# A minibinder against an actinomycete sugar N,N-dimethyltransferase

The starting design was a 75-residue minibinder with three helices and a strand near its C-terminus. It lay with that strand and its third helix against the target, dTDP-3-amino-3,4,6-trideoxy-alpha-D-glucopyranose N,N-dimethyltransferase from Actinomycetes. All structures and binding effects here were computed, and none was measured.

Target sequence: MAGVEISDAMRRIAAGKLPGVPIHVADMRDFDLGERFDVITCLCFSIAYTRGEDELGRVAASIARHLNPGGVVVVEPWWFPERFLDGFVTGSVVEDDGRVVSRVSHSVRDGRTTRMTVRFTIADRSGIREFTEQEVLSLFTEAEYASAFAHAGLRVEHLAGPPNGRGLFVGVRD

Starting binder: MRELDFFPELARELFSPEEAEEFEREVKRIREKASSLRDAAVDIALLLRKFLKLLSSDDPFIVRLWLFRVNFRRR

The two are predicted to dock like this:
Amino acid sequence: MAGVEISDAMRRIAAGKLPGVPIHVADMRDFDLGERFDVITCLCFSIAYTRGEDELGRVAASIARHLNPGGVVVVEPWWFPERFLDGFVTGSVVEDDGRVVSRVSHSVRDGRTTRMTVRFTIADRSGIREFTEQEVLSLFTEAEYASAFAHAGLRVEHLAGPPNGRGLFVGVRD
Amino acid sequence: MRELDFFPELARELFSPEEAEEFEREVKRIREKASSLRDAAVDIALLLRKFLKLLSSDDPFIVRLWLFRVNFRRR
């Protein structure tokens, strides 16, 4: 098991969760680990950080080069344009020993992108602190996702439903 | 994710070593039960999605790509 993550912060979180698992510092659009794998996953909305079909195609090609024959990629897309709810809001609160964390988000459509604003509030014995993050995510169609991986030489299908209603693309290298 | 640079203590508390051991056991169980690599890959992806969630299913995922070598025996 290995990972690819360019963000130092996200690598630190991953090291806490899965100690001893190697995480390569690389860009998923163009990387070479010098080895191939049987299963590659690209989950949540990580794939939607790409801009335009050219970048999406580069990610698909880079993944395909790292698959063994018979290997499988599983991709969780962001929302397709027709499925995206402009103005969507959601929130959650997690409480554990001496800490409360709340997360509130608001997402809007801007052409072929989503702008998602997330506000975190953290309360503990030392006080309350807050910060805001903004994400910009491409709204690719189902056909655009499928075409990118098919052009990379994979046999592709989309499984609607789980994990969260966006479904999963499954690509197999024959 | 600039915000996650401000609370590494929170990130450490969201994850524990016991969860890592459970994850490895579940991956082994998937390998043993799956009839194809494709079905195993889907099950691994769903397990990862559940296991490596921060606070919400719409939070940034911890790692962009997870890559596996699976000693999968064909039938």
């Amino acid at each position: 098991m290995a990972g690819v993550e360019i963000s130092d912060a996200m690598r630190r979180i991953a090291a806490g969760k899965l100690p001893g698992v190697p995480i390569h510092v690389a860009d998923m659009r163009d990387f070479d680990l010098g080895e191939r794998f049987d299963v590659i996953t690209c989950l949540c909305f990580s794939i939607a950080y790409t801009r335009g079909e050219d970048e999406l195609g580069r990610v698909a090609a880079s993944i395909a080069r790292h698959l063994n024959p018979g290997g499988v990629v599983v991709v969780e897309p962001w929302w397709f344009p027709e499925r995206f709810l402009d103005g969507f809001v959601t929130g959650s609160v997690v409480e554990d020993d001496g800490r409360v964390v709340s997360r509130v988000s608001h997402s809007v459509r801007d052409g072929r992108t989503t702008r998602m604003t997330v506000r975190f509030t953290i309360a503990d014995r030392s006080g309350i602190r807050e910060f805001t993050e903004q994400e910009v995510l491409s709204l690719f169609t189902e056909a655009e996702y499928a075409s990118a991986f098919a052009h990379a030489g994979l046999r592709v299908e989309h499984l609607a439903g789980p994990p969260n209603g966006r479904g999963l693309f499954v690509g197999v290298r024959d | 994710m600039r915000e996650l640079d401000f609370f590494p203590e929170l990130a450490r508390e969201l994850f524990s070593p016991e969860e890592a051991e459970e994850f490895e056991r579940e991956v082994k169980r998937i390998r043993e039960k799956a009839s194809s690599l494709r079905d195993a890959a889907v099950d691994i992806a769903l397990l990862l999605r559940k296991f490596l969630k921060l606070l919400s299913s719409d939070d940034p995922f911890i790692v962009r790509l997870w890559l596996f070598r699976v000693n999968f025996r064909r039938r």

The binder's strand, Arg64 to Phe68, paired through its backbone with the target's Ala2 and Val4 on one side and Asp38, Val39 and Thr41 on the other. The third helix rested on largely hydrophobic target strands, with binder Arg38 and Arg49 forming salt bridges to target Glu157 and Glu76. Each variant carried one mutation in the binder and was compared with its parent, the best design up to that point.

## Lysine in place of Leu48

With lysine in place of Leu48, predicted binding was far weaker than the parent's. The leucine, on the third helix, had packed against target Thr41 and Leu43, and the variant could not be placed reliably on the target. Burying a charge there was probably too costly.

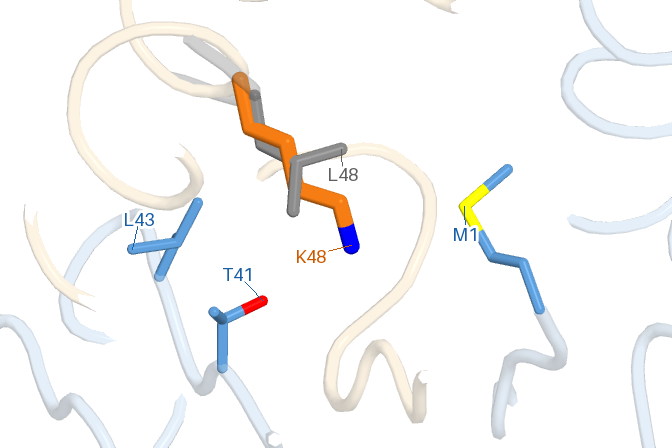
Lysine in place of Leu48 near target Met1, Thr41 and Leu43, with the old side chain gray, the new one orange and target residues blue. Here and below, any dashes link polar atoms that lie close in one sampled model; only those that persist from model to model count as bonds in the text.

## Asparagine in place of Glu3

With asparagine in place of Glu3, computed affinity held steady. The glutamate, in the first helix, had no consistent partner. Asparagine lay against target Phe131 and Glu133 and hydrogen-bonded to the Thr132 backbone, but these additions brought no clear benefit.

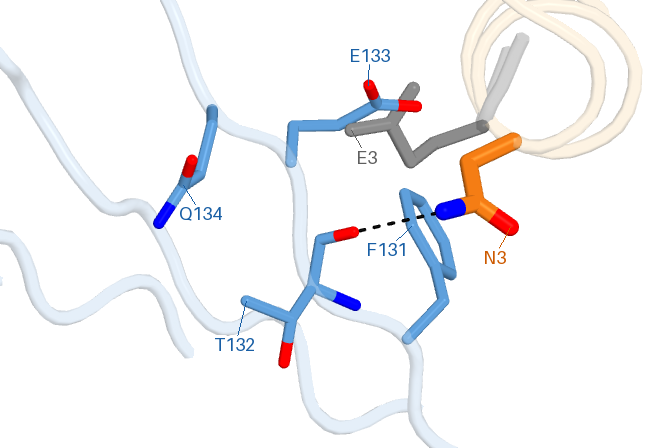
Asparagine in place of Glu3, with target Phe131, Thr132, Glu133 and Gln134.

## Glutamine in place of Asp5

Putting glutamine in place of Asp5 was not expected to alter affinity. This first-helix position had made no lasting contact, and now both it and binder Phe6 formed backbone hydrogen bonds with target Glu133. Such bonds may do little more than replace bonds to water.

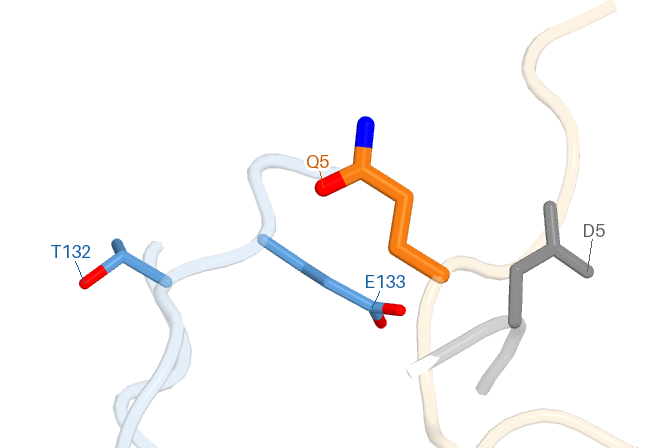
Glutamine in place of Asp5 near target Thr132 and Glu133, with the old binder laid onto the new pose.

## Aspartate in place of Glu9

The variant with aspartate in place of Glu9 was predicted to bind on par with the parent. Glu9 had no regular partner, and aspartate only grazed target Arg99. Some contacts changed elsewhere, but shortening a peripheral side chain while keeping its charge seemed to matter little.

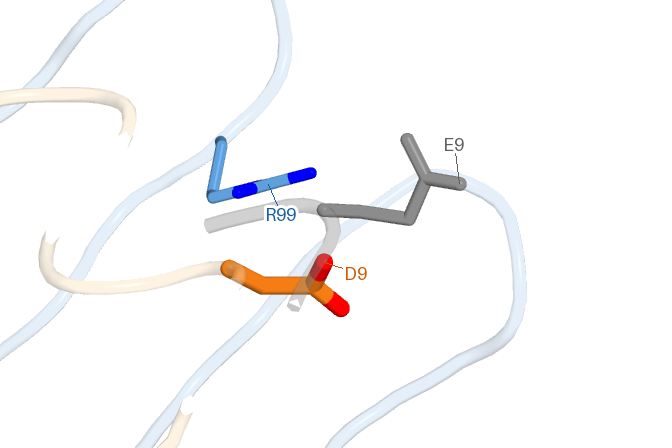
Aspartate in place of Glu9, with target Arg99.

## Aspartate in place of Val42

With aspartate in place of Val42, modelled affinity fell sharply. The valine had packed from the third helix onto target Leu159, and no dependable pose emerged without it. A carboxylate on this hydrophobic patch would presumably shed water without finding a compensating partner.

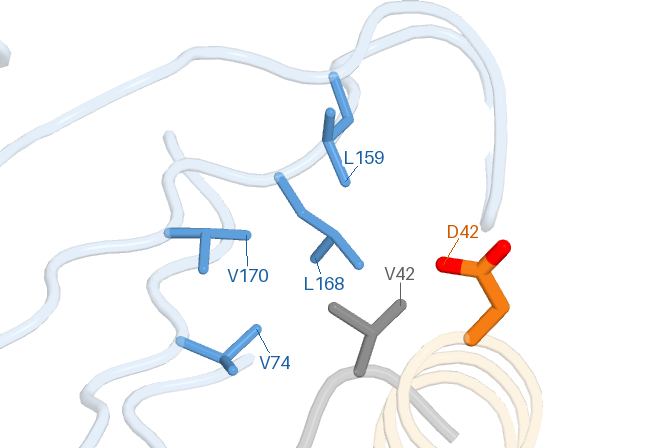
Aspartate in place of Val42 near target Val74, Leu159, Leu168 and Val170, with the variant laid onto the earlier pose.

## Glutamine in place of Glu3

Introducing glutamine in place of Glu3 raised predicted affinity. Where glutamate had been unengaged, glutamine packed on target Phe131 and hydrogen-bonded to the Thr132 backbone. Binder Arg2, Leu4 and Pro8 picked up target Glu133, Phe120 and Ile13, respectively, while some packing was lost elsewhere.

Asparagine had also removed the charge and made similar contacts without a gain, so glutamine's extra length may have let the first helix settle better. This variant became the parent.

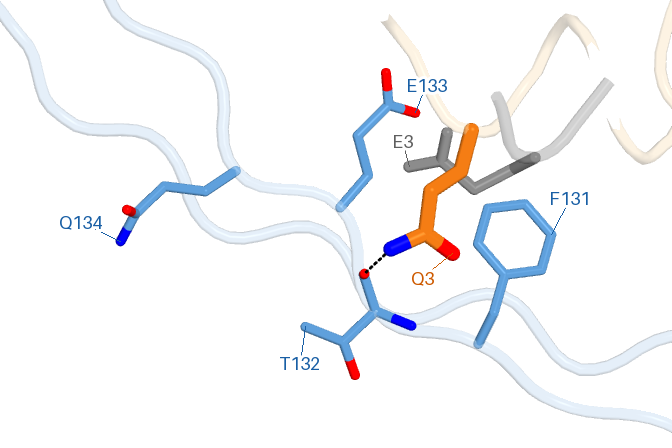
Glutamine in place of Glu3, with target Phe131, Thr132, Glu133 and Gln134.

## Arginine in place of Lys53

Modelled binding with arginine in place of Lys53 was weaker than the parent's. This third-helix position, previously free, gained a backbone hydrogen bond with target Lys17. The first helix also changed partners, with binder Glu13 gaining a salt bridge to target Arg99 and binder Gln3 losing its bond to target Thr132. These exchanges did not clearly explain the decline.

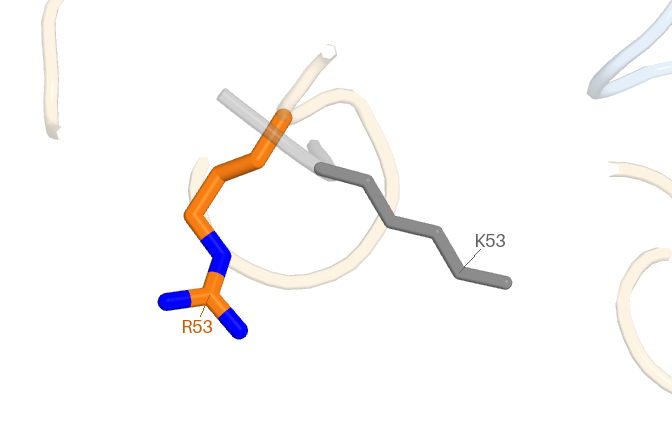
Arginine in place of Lys53, with no target residue close enough to be drawn.

## Arginine in place of Ile62

For arginine in place of Ile62, computed affinity dropped steeply. In this parent the isoleucine, in the loop before the strand, only brushed target Glu5. Arginine brushed Glu5 and Ser46 without forming a salt bridge, and binder Arg2 and Gln3 lost their contacts. A long, charged side chain may fit poorly here, though the slight local contacts hardly accounted for so large a loss.

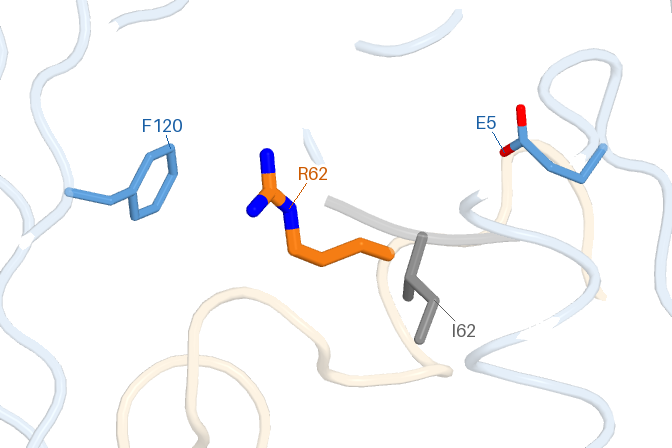
Arginine in place of Ile62, with target Glu5 and Phe120.

## Tryptophan in place of Arg2

Placing tryptophan in place of Arg2 lowered the expected affinity. Arginine had lain against target Glu133, whereas tryptophan found no stable partner, and neighbouring binder residues Gln3 and Leu4 lost contacts too. A flexible, positive side chain probably suited this acidic spot better than a bulky ring.

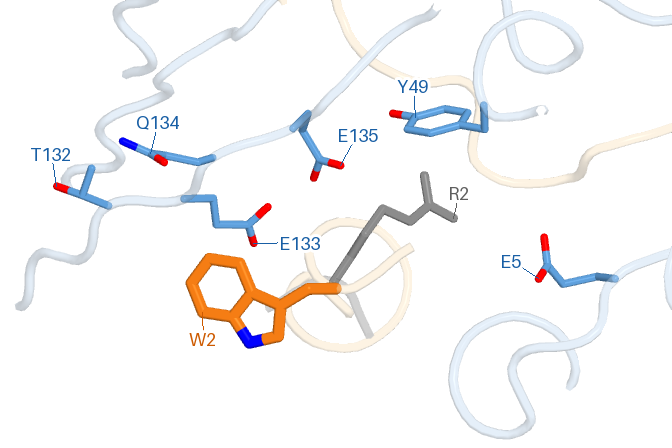
Tryptophan in place of Arg2, with target Glu5, Tyr49 and Thr132 through Glu135.

## Histidine in place of Arg69

The variant with histidine in place of Arg69 was predicted to bind less tightly than the parent. Just beyond the strand, arginine had formed a salt bridge with target Glu35 and packed on Phe37. The pose shifted, leaving histidine in only glancing contact with target Ala2 through Val4, Ile40 and Thr41. Shorter and mostly neutral, it likely could not secure this end of the strand.

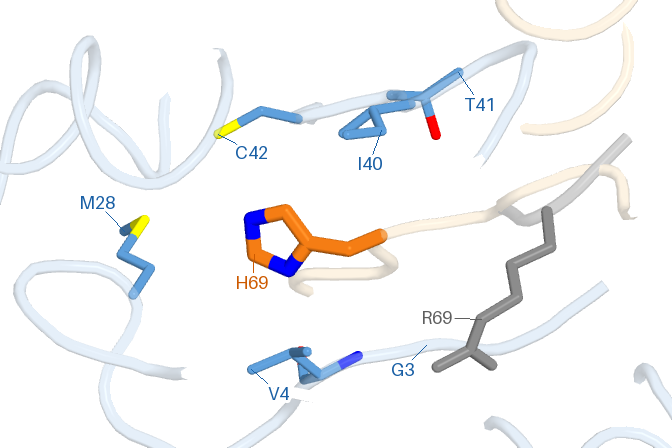
Histidine in place of Arg69 near target Gly3, Val4, Met28, Ile40, Thr41 and Cys42, with the old binder laid onto the new pose.

## Alanine in place of Phe68

With alanine in place of Phe68, predicted affinity declined greatly. Phenylalanine had packed on target Met1 and Val39 while its backbone paired with Asp38 and Val39. Alanine kept only the backbone bond to Val39, suggesting that the ring both covered hydrophobic surface and steadied the strand pairing.

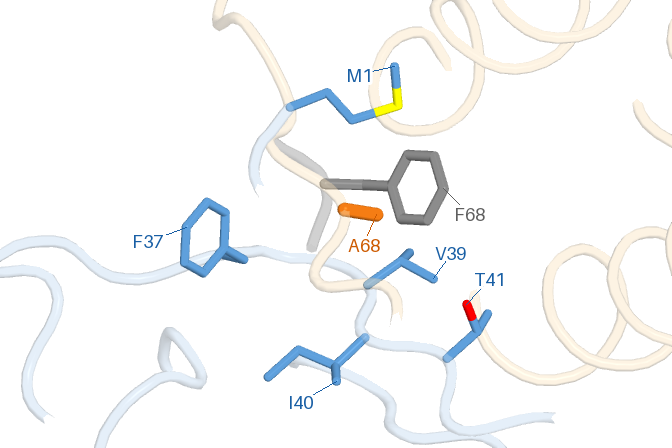
Alanine in place of Phe68, with target Met1, Phe37, Val39, Ile40 and Thr41.

## Arginine in place of Ser57

Introducing arginine in place of Ser57 boosted computed affinity greatly. At the end of the third helix, serine had skimmed target Phe45, Asn164 and Arg166, while arginine made equally light contact with Val94 and Asp96. The pose shifted: binder Phe6 packed on target Met1, binder Leu48 on target Thr41, and binder Leu55 made a backbone hydrogen bond with target Lys17. Binder Arg2 and Gln3 lost their earlier contacts.

Arginine may prefer the neighbourhood of target Asp96 to that of Arg166, but the gain more likely came from reseating the binder than from the side chain's own contacts. This variant became the parent, carrying Gln3 with it.

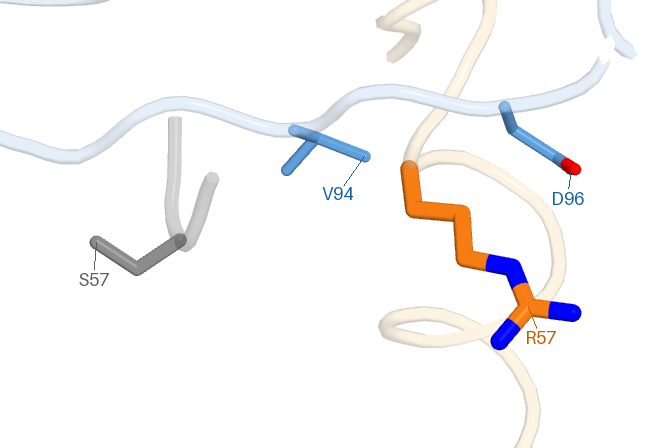
Arginine in place of Ser57 near target Val94 and Asp96, with the old binder laid onto the new pose.

## Phenylalanine in place of Trp66

Predicted binding with phenylalanine in place of Trp66 matched the parent's. The smaller ring gave up target Ala2, Gly3 and Ile23, but kept the packing on Met1 and Leu18 and the backbone bonds to Thr41. Either aromatic residue apparently sufficed in the middle of the strand.

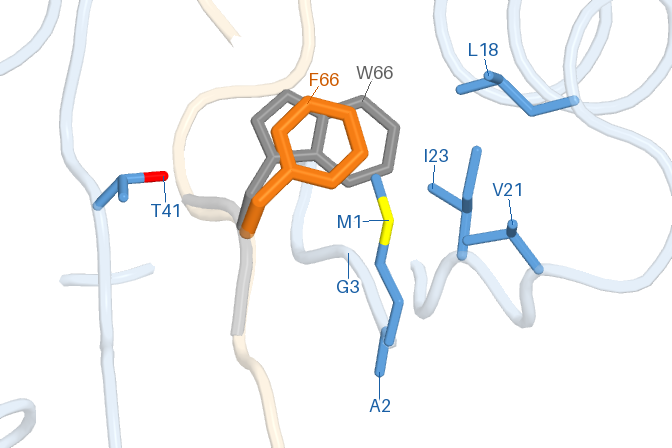
Phenylalanine in place of Trp66, with target Met1, Ala2, Gly3, Leu18, Val21, Ile23 and Thr41.

## Phenylalanine in place of Arg64

For phenylalanine in place of Arg64, modelled affinity declined. At the start of the strand, the ring preserved the backbone bonds and the packing on target Glu5, Met28 and Ser46, and added Tyr49. The salt bridge to Glu5 was gone, however, and was probably worth more than the extra packing.

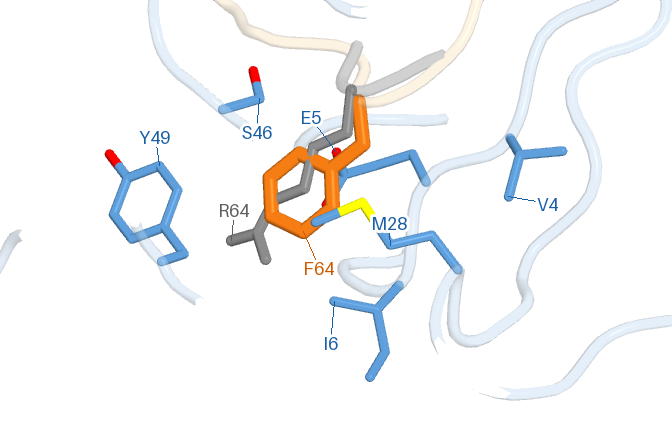
Phenylalanine in place of Arg64, with target Val4, Glu5, Ile6, Met28, Ser46 and Tyr49.

## Tyrosine in place of Glu13

Putting tyrosine in place of Glu13 was predicted to reduce affinity severely. The first-helix glutamate had no steady partner, whereas tyrosine packed on target Lys17 and Pro19. The pose shifted, and binder Leu55 lost its hold on target Lys17, as did binder Leu48 on target Thr41. The new ring seemed to gain its contacts at the third helix's expense.

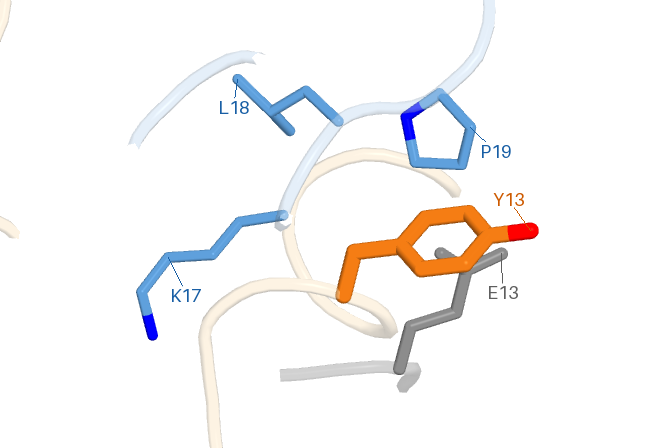
Tyrosine in place of Glu13 near target Lys17, Leu18 and Pro19, with the old binder laid onto the new pose.

## Glutamine in place of Leu37

The variant with glutamine in place of Leu37 was computed to bind about as well as the parent. Leucine had packed on target Asp38 and Val72, and glutamine lay against Gly70 instead. At the near end of the third helix, a polar group could probably still reach water.

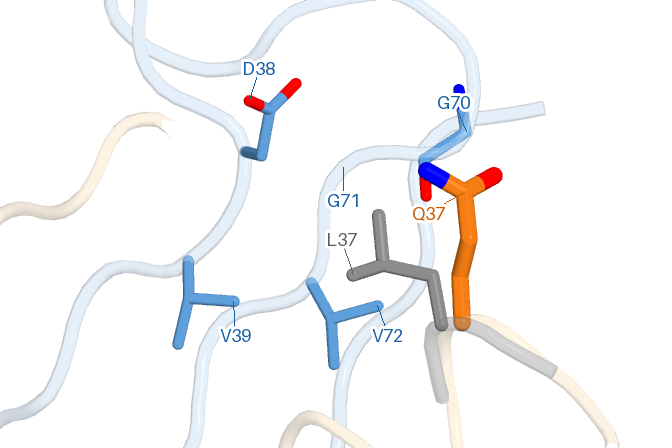
Glutamine in place of Leu37, with target Asp38, Val39, Gly70, Gly71 and Val72.

## Histidine in place of Ile62

With histidine in place of Ile62, expected affinity stayed level. Histidine retained the packing on target Met10 seen in this parent and added a hydrogen bond to Glu5, while binder Arg64 lost touch with target Ser46. A compact, mostly neutral residue may fit here more easily than arginine, although the two were tried in different parents.

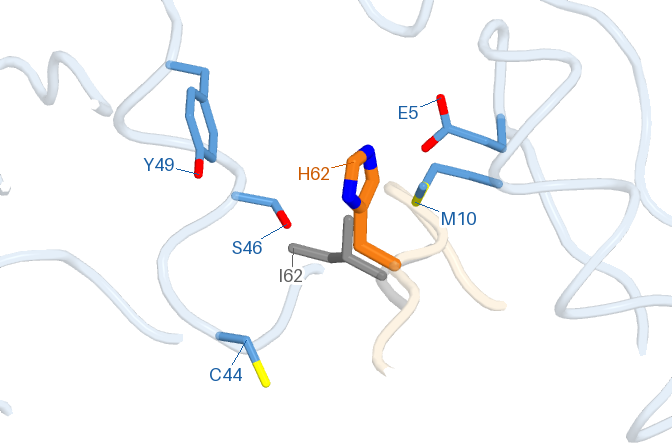
Histidine in place of Ile62, with target Glu5, Met10, Cys44, Ser46 and Tyr49.

## Aspartate in place of Gln3

Introducing aspartate in place of Gln3 caused a large fall in predicted affinity. Glutamine had no persistent contact in this pose, while aspartate packed on target Met1 and hydrogen-bonded to its backbone. Binder Leu48 lost target Thr41, and binder Val63 and Arg64 lost contacts with target Glu5. Engaging the target's N-terminus may have disturbed the adjacent strand pairing.

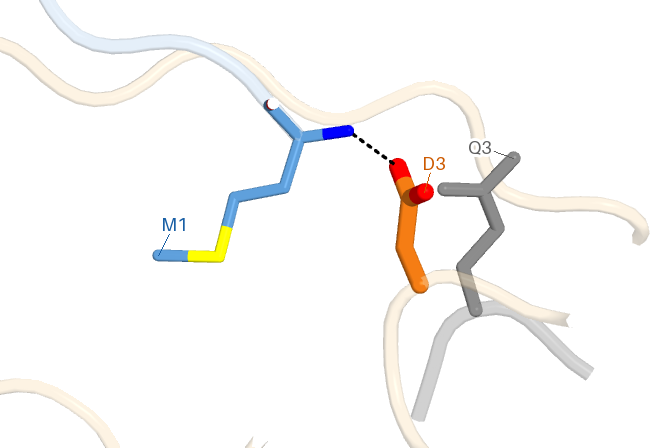
Aspartate in place of Gln3, with target Met1.

## The resulting design

The best design carried glutamine in place of Glu3 and arginine in place of Ser57. It was predicted to bind far better than the starting design, with a confidently modelled interface.

Final binder: MRQLDFFPELARELFSPEEAEEFEREVKRIREKASSLRDAAVDIALLLRKFLKLLSRDDPFIVRLWLFRVNFRRR

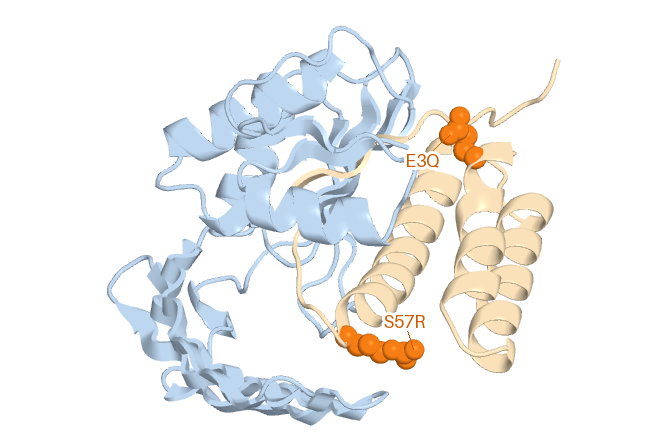
The whole final complex, with the target pale blue, the binder pale orange and the side chains that differ from the start as orange spheres.

## What this target wants from a binder

The predictions favored a binder strand paired on both edges, with large hydrophobic residues in its middle and arginines at its ends. Binder position 66 accepted tryptophan or phenylalanine, while position 68 did far better with its ring than with alanine. Binder Leu65 and Leu67 also packed extensively but were not varied. Binder Arg64 and Arg69, meeting target Glu5 and Glu35, each outperformed the substitute tried.

On the binder's third helix, the models favored hydrophobic residues at 42 and 48, facing target Leu159 and Leu43, and the charges tried there were very costly. Position 37 tolerated glutamine, and position 53 preferred lysine to arginine. Arginine at 57 gave the largest predicted gain, apparently through the pose. In the following loop, position 62 accepted isoleucine or histidine, but arginine fared badly.

On the binder's first helix, the predictions favored glutamine at 3, although its benefit was shown only in the earlier pose, and argued against tryptophan at 2, aspartate at 3 and tyrosine at 13. New contacts at this periphery often brought no predicted gain, and were best avoided when they unsettled the strand or the third helix.